# Mutating an antibody Fv against a HicB-like antitoxin

The target is a bacterial HicB-like antitoxin of toxin-antitoxin system domain-containing protein.

Target sequence: MTEGNWTVYVDDNFHYMDEDERYCLGAFDSIDAAVAACRNIVDEFLKDKPAKTADELYDQYTSFGEDPWIKGPFPASDAPPFSAWSYARQRCNELRP

Starting binder, with VH and VL each numbered sequentially: VH: QVQLQESGPGLVKPSETLSLTCTVSGFSVEGKDLHWVRQAPGKGLEWLGVIEFDGLTEYNTPFTSRLTISVDTSKNQFSLKLSSVTAADTAVYYCAREVKEVIFHWGQGTLVTVSS VL: EIVLTQSPDFQSVTPKEKVTITCRASQSVEAELHWYQQKPDQSPKLLIKHVSPLISGIPSRFSGSGSGTDFTLTINSLEAEDAATYYCQQNVVFPQTFGQGTKLEIK

Predicted complex (target, then binder):
Amino acid sequence: MTEGNWTVYVDDNFHYMDEDERYCLGAFDSIDAAVAACRNIVDEFLKDKPAKTADELYDQYTSFGEDPWIKGPFPASDAPPFSAWSYARQRCNELRP
Amino acid sequence: QVQLQESGPGLVKPSETLSLTCTVSGFSVEGKDLHWVRQAPGKGLEWLGVIEFDGLTEYNTPFTSRLTISVDTSKNQFSLKLSSVTAADTAVYYCAREVKEVIFHWGQGTLVTVSS
Amino acid sequence: EIVLTQSPDFQSVTPKEKVTITCRASQSVEAELHWYQQKPDQSPKLLIKHVSPLISGIPSRFSGSGSGTDFTLTINSLEAEDAATYYCQQNVVFPQTFGQGTKLEIK
Repeated sequence: MTEGNWTVYVDDNFHYMDEDERYCLGAFDSIDAAVAACRNIVDEFLKDKPAKTADELYDQYTSFGEDPWIKGPFPASDAPPFSAWSYARQRCNELRP
Repeated sequence: QVQLQESGPGLVKPSETLSLTCTVSGFSVEGKDLHWVRQAPGKGLEWLGVIEFDGLTEYNTPFTSRLTISVDTSKNQFSLKLSSVTAADTAVYYCAREVKEVIFHWGQGTLVTVSS
Repeated sequence: EIVLTQSPDFQSVTPKEKVTITCRASQSVEAELHWYQQKPDQSPKLLIKHVSPLISGIPSRFSGSGSGTDFTLTINSLEAEDAATYYCQQNVVFPQTFGQGTKLEIK
């Protein structure tokens, strides 16, 4: 489990808040590898969706998608290098211009 | 049904240690991100710190030398200790639990007054 | 530390009006901006996570928008029960921080 310095955890995006299932995707030896793994989770959700607009696609992601995030040593007070919801917004705009 | 309830002395003397316990039902404190937040009377919310699901802690900058957050899984409780208190530490203290990366479940809050 | 500055600090409002509350971050918080409501003598209640999605059970008259450093909470047709103090919050970096609050009162 803890073979690298950066561990990716995944939460679901469901709006109901009375359940909390988190799983560990894995540990990575570099921030870039961890970020790539997180992007892949988002991208896999977004492909082949029937939504016609970026807003519709994003609504599907925020309702049913997964929220990967990175736990690891970052410089103190720095933002983590990845935000799944921000990345999803950007990708939805790219996929449905 | 999820509930969090703060408990502890309502009055603490200056220079002493403020100690609060959050008793939890409806979920296990083990493996959860557990927060303390306070609110001085008539003021806004101030984040104090978190004990993360893996046991690591993060504290707000002014409190790093005075604050300890800990978990007791056998009692399903987590606690806050704030040392060397002054009148500026008078506030309502909330325990809270994070769900899906955001603080969602809150206790009722307990007023702690720091006075001679 | 990221400072969140809300505007206005206080607003007296009439039911059915549209109310807009802004939150400005001292640096980018990405999409990690959340909104809470606190009614008098109650604990805070999460309304919106990650800028815009409403938490289950929150009325659709609430909406959130924005990105990066500038965010808005909108109440479209205010109800009397919406009299409360509203806080934005970021958790992109430690320490997590709240805005100073915006108090809405009914006229």

All structures and effects on binding described here are computed predictions, not laboratory measurements.

## Round 1: VH F104→L

Q: The starting design is our reference. Its VH F104, in CDR-H3, rests against target M17. In your opinion, does leucine here push affinity up or down?

A: Neither direction, the prediction suggests, and the reference stays. Leucine also contacts M17, so the aromatic ring appears dispensable.

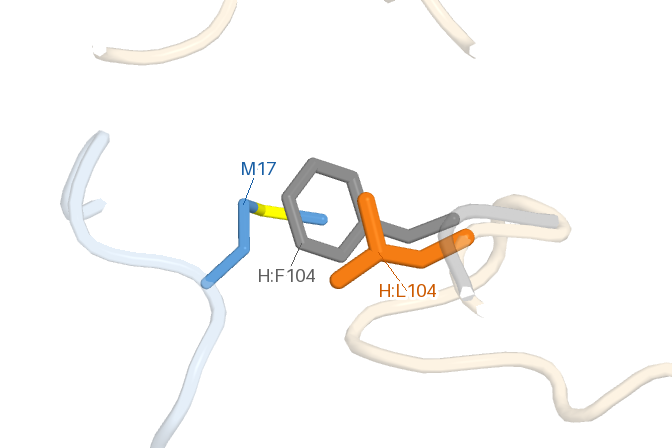
VH F104→L beside target M17, with the old side chain in gray, the new one in orange and the target in blue. In every panel, a dashed line is a polar contact in that particular model; the text goes by what most predictions agree on, which may be fewer bonds.

## Round 2: VL H50→Y

Q: VL H50, in CDR-L2, lies against target W85. Weaker or stronger: the binder with tyrosine here?

A: Much weaker, as modelled, so histidine stays. The variant has no reliable placement on the target. Tyrosine is also aromatic, but its larger ring may not fit beside W85.

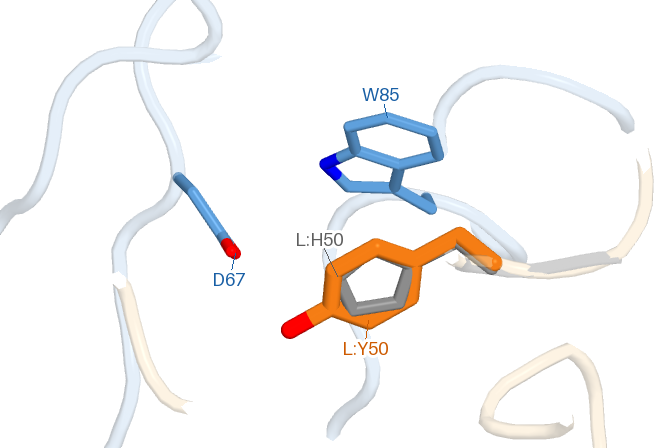
VL H50→Y laid onto the reference pose, with target D67 and W85.

## Round 3: VH E52→A

Q: VH E52, in CDR-H2, forms a salt bridge with target K71. Could alanine cost the binder some of its grip?

A: Yes, the predicted grip loosens sharply, and the mutation is dropped. The resulting binding geometry is uncertain. Alanine has no charge to offer K71, which suggests that this salt bridge matters.

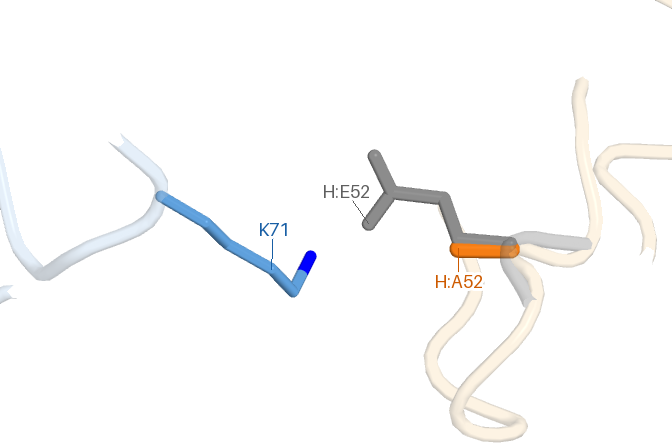
VH E52→A superimposed on the reference pose, with target K71.

## Round 4: VH K100→Y

Q: VH K100, in CDR-H3, touches target D12 and M17, forms a salt bridge with D12 and hydrogen-bonds to the backbone of F14 and Y16. Which bin does tyrosine belong in: stronger binder, weaker binder or no change?

A: Weaker binder, by prediction, so lysine remains. No dependable new contacts emerge. Tyrosine probably cannot replace an ammonium group that serves both an acid and nearby backbone carbonyls.

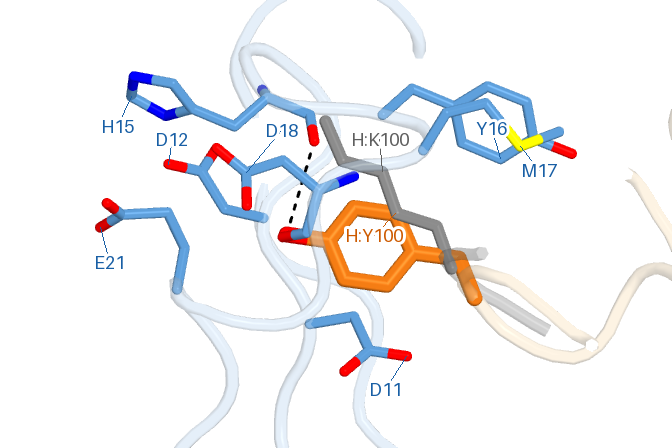
VH K100→Y among target residues including D11, D12, Y16 and M17.

## Round 5: VH F53→M

Q: VH F53, in CDR-H2, nestles against target Y9, W69 and K71. What is your best estimate: does methionine strengthen, weaken or preserve binding?

A: It weakens binding greatly, by the computed estimate, and is set aside. The complex cannot be modelled with confidence. A flexible chain may be a poor substitute for a flat ring against two aromatic neighbours.

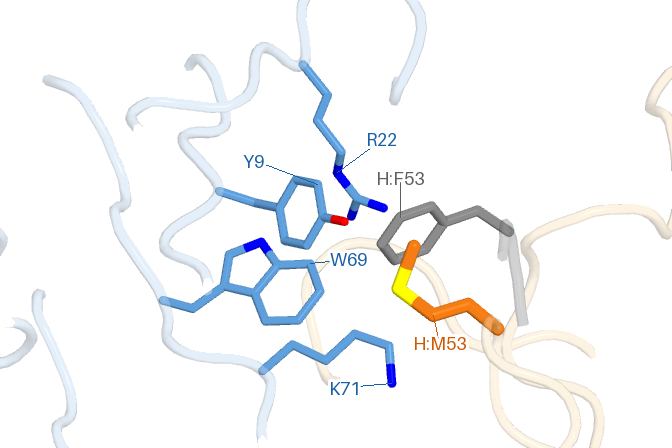
VH F53→M with target Y9, R22, W69 and K71.

## Round 6: VL K49→R

Q: VL K49, a framework residue, only grazes target N13, F14, H15 and M17. Would you say arginine moves affinity up or down?

A: Down, in the prediction, so the reference keeps lysine. The variant's placement is unsure, and those faint original contacts do not explain the loss. Since the charge is conserved, arginine's bulkier tip is one possible cause.

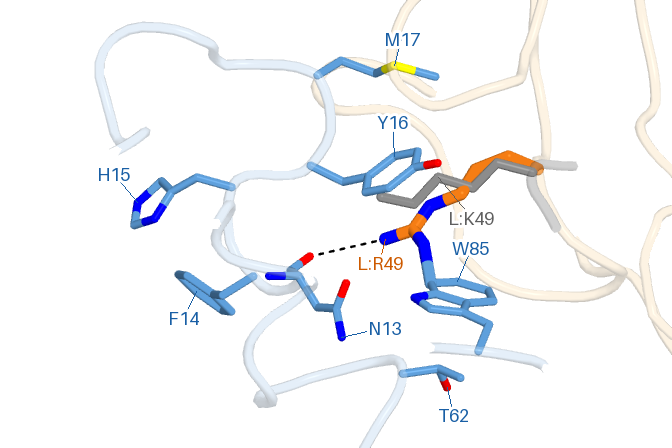
VL K49→R with target N13 through M17, T62 and W85.

## Round 7: VL H50→Q

Q: Glutamine replaces VL H50, the CDR-L2 residue that leans on target W85. Is the binder weaker or stronger?

A: Far weaker, the model predicts, and histidine is retained. No trustworthy arrangement of the complex results. With glutamine lacking a ring and tyrosine carrying a larger one, both losses suggest that a compact ring suits this spot.

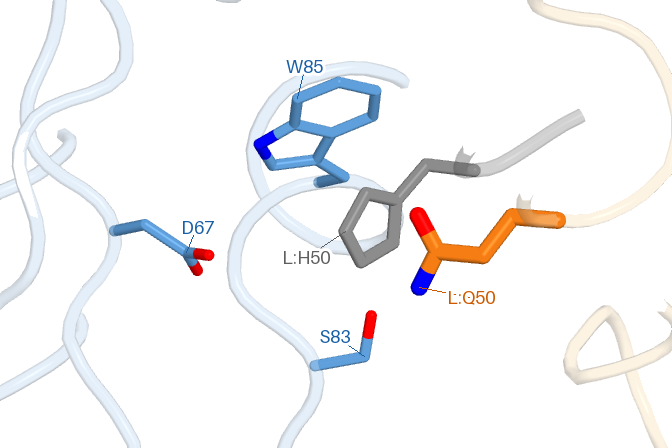
VL H50→Q with target D67, S83 and W85.

## Round 8: VH F53→L

Q: Leucine takes the place of VH F53 in CDR-H2, where the ring meets target Y9, W69 and K71. Could this cost some grip?

A: Yes, the modelled grip loosens a great deal, so phenylalanine stays. Where this variant would sit is unclear. As with methionine, hydrophobicity alone seems insufficient, and the patch probably prefers a broad aromatic face.

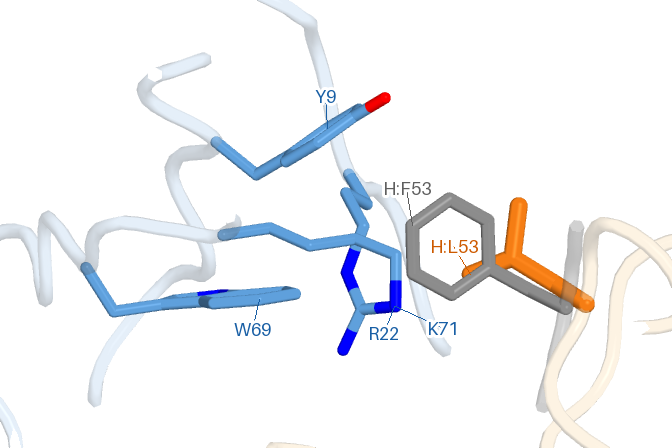
VH F53→L laid onto the reference pose, with target Y9, R22, W69 and K71.

## Round 9: VH F104→V

Q: Valine replaces VH F104, the CDR-H3 residue resting on target M17. How would you sort it: stronger binder, weaker binder or no change?

A: Stronger binder, as predicted, and this variant becomes the reference. Valine keeps the M17 contact. Elsewhere, VH K100 gains contact with target D11, and VH H105 hydrogen-bonds to the M17 backbone. Since leucine made little difference, valine's shorter, beta-branched shape may be what lets the loop settle more closely.

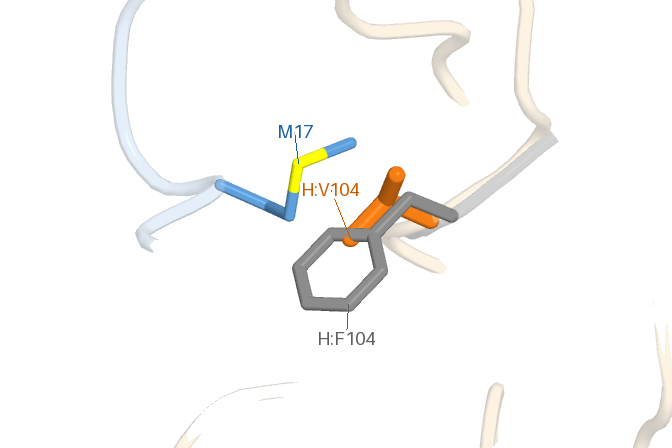
VH F104→V beside target M17.

## Round 10: VH E101→R

Q: VH E101, in CDR-H3, touches and hydrogen-bonds to target W69, close to the acidic D11 and D67. Do you estimate that arginine strengthens, weakens or preserves binding?

A: It strengthens binding greatly, by the computed estimate, and joins VH V104 in the reference. Arginine still lies against W69 and forms a salt bridge with D67. Turning repulsion into attraction probably outweighs the lost hydrogen bond to W69.

Neighbours adjust too. The hydrogen bonds from VH K100 to the target backbone move from F14 and Y16 to D12 and H15. VH V102 gains contact with target M17, while VH V99 loses contact with target D20.

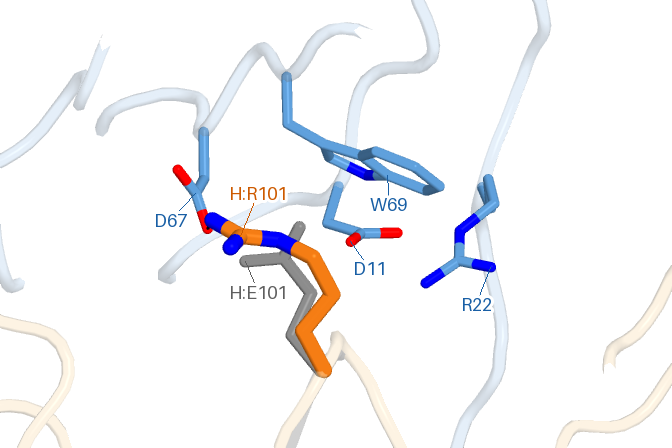
VH E101→R with target D11, R22, D67 and W69.

## Round 11: VH H105→Q

Q: VH H105, in CDR-H3, hydrogen-bonds to the backbone of target M17. In your view, does glutamine send affinity up or down?

A: Neither way, it seems from the prediction, and the reference is unchanged. Glutamine only brushes target M17 and D18, so that hydrogen bond probably contributes little.

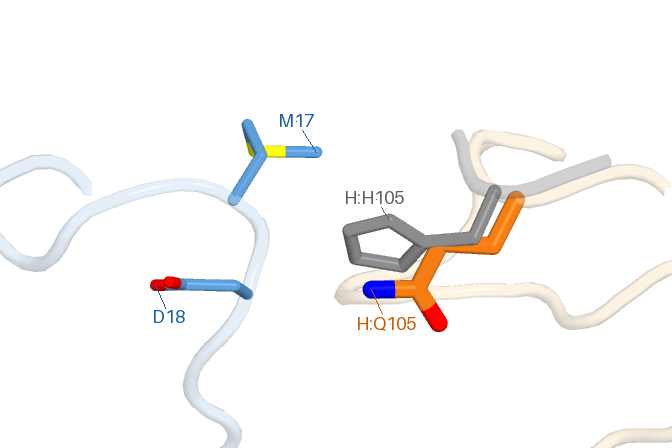
VH H105→Q beside target M17 and D18.

## Round 12: VH R101→Y

Q: VH R101, in CDR-H3, pairs with the charge of target D67 and rests on W69. Weaker or stronger: the binder with tyrosine here?

A: Much weaker, as computed, so arginine is kept. The model offers no convincing placement. Tyrosine could in principle lie against W69 but cannot form the salt bridge. Together with the glutamate comparison, this points to positive charge as the useful feature.

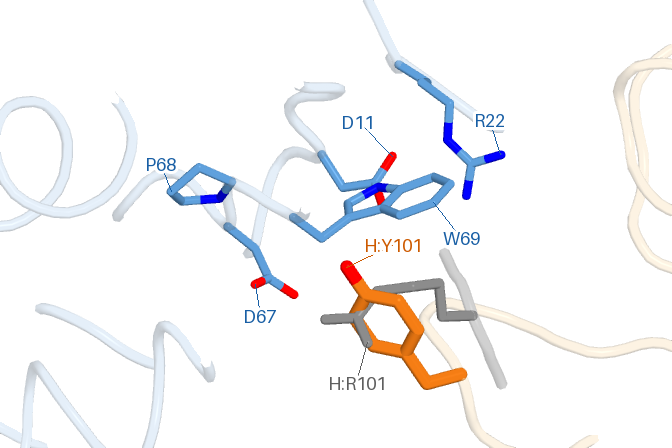
VH R101→Y with target D11, R22, D67, P68 and W69.

## Round 13: VL V92→W

Q: VL V92, in CDR-L3, makes only glancing contact with target A79 and P80. Could tryptophan cost the binder some of its hold?

A: No, the predicted hold tightens, and the mutation enters the reference alongside VH V104 and R101. Tryptophan spreads over target A79, P80, F82 and S83. VL P53 also gains contact with target T62, while VH V102 loses its contact with target M17. The large indole likely covers loop surface that valine could scarcely reach.

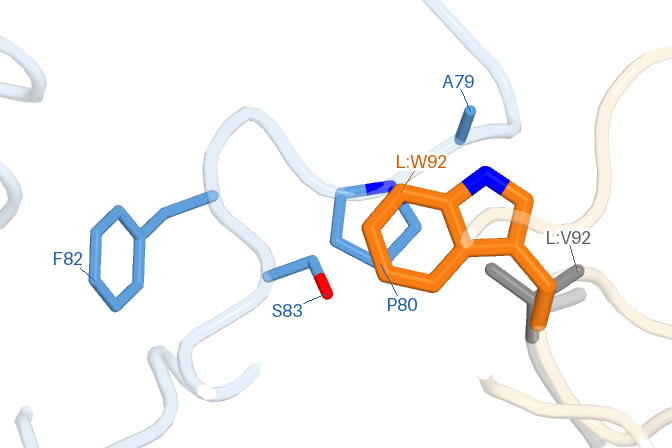
VL V92→W with target A79, P80, F82 and S83.

## Round 14: VL A31→Y

Q: VL A31, in CDR-L1, hydrogen-bonds through its backbone to target S86. Where does tyrosine fall: stronger binder, weaker binder or no change?

A: No appreciable change is predicted, so alanine stays. Tyrosine contacts target W85, S86 and R89, but the backbone hydrogen bond disappears, as does the packing of VL E30 against S86. The gains and losses may cancel.

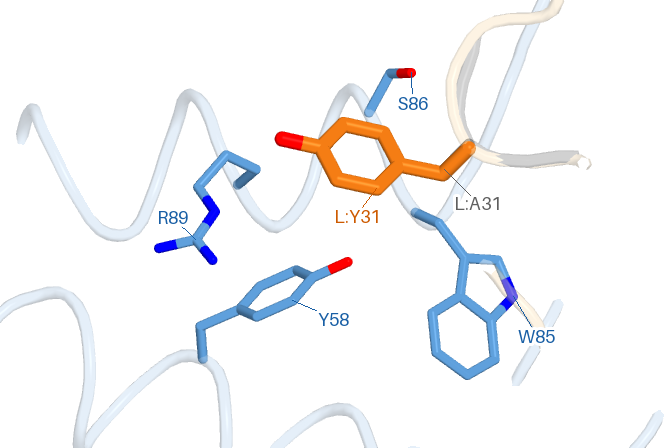
VL A31→Y with target Y58, W85, S86 and R89.

## Round 15: VH L56→D

Q: VH L56, in CDR-H2, just skims target K71. By your best estimate, does aspartate strengthen, weaken or preserve binding?

A: It preserves binding, by the model's estimate, and is not carried forward. Aspartate forms a salt bridge with K71, while VL P53 loses contact with target T62. VH E52 and D54 already pair with that lysine, so another acid probably adds little.

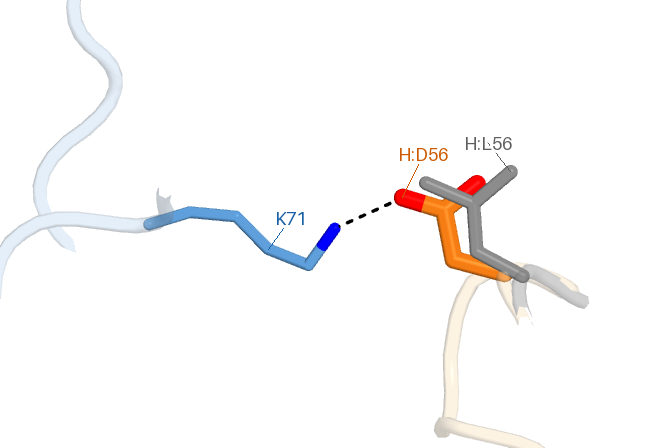
VH L56→D beside target K71.

## VH E101→R / VH F104→V / VL V92→W

The best design overall is the reference from round 13, which carries these three mutations. It is predicted to bind far better than the starting design, and its interface is modelled with confidence.

Its sequence: VH: QVQLQESGPGLVKPSETLSLTCTVSGFSVEGKDLHWVRQAPGKGLEWLGVIEFDGLTEYNTPFTSRLTISVDTSKNQFSLKLSSVTAADTAVYYCAREVKRVIVHWGQGTLVTVSS VL: EIVLTQSPDFQSVTPKEKVTITCRASQSVEAELHWYQQKPDQSPKLLIKHVSPLISGIPSRFSGSGSGTDFTLTINSLEAEDAATYYCQQNWVFPQTFGQGTKLEIK

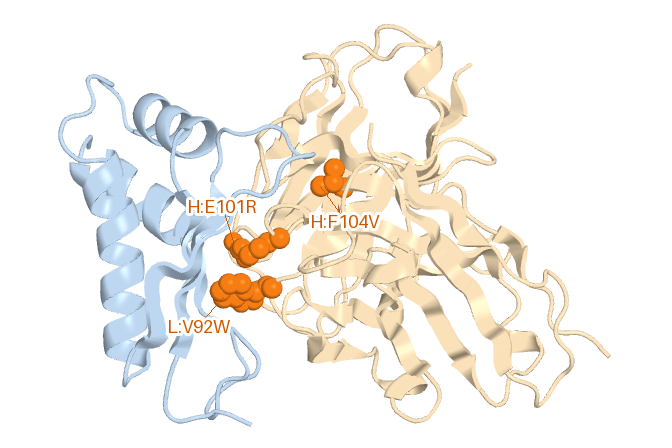
The whole complex, with the target in pale blue, the binder in pale orange, and VH R101, VH V104 and VL W92 as orange spheres.

## What this target wants from a binder

The predictions favor positive charge in CDR-H3, facing the target's acids: lysine at VH 100 for D12 and the nearby loop backbone, and arginine at VH 101 for D67. At VH 104, beside target M17, they prefer compact valine to leucine or phenylalanine.

In CDR-H2, they favor an acid at VH 52 for target K71 and an aromatic ring at VH 53 against target Y9 and W69. The salt bridges from VH D33 to target R22 and from VH D54 to K71 persist, though no mutation tests their worth. In VL, the preferences are lysine at 49, histidine at 50 against target W85, and tryptophan at 92 across the target loop from A79 to S83.

The predictions argue against glutamate at VH 101, tyrosine at VH 100 or 101, removing the acid at VH 52 and aliphatic replacements at VH 53. Even plausible substitutes fare poorly at VL 49 and 50. Extra contacts at VL 31 or VH 56 bring no clear predicted gain, so weigh each new contact against what it displaces or duplicates.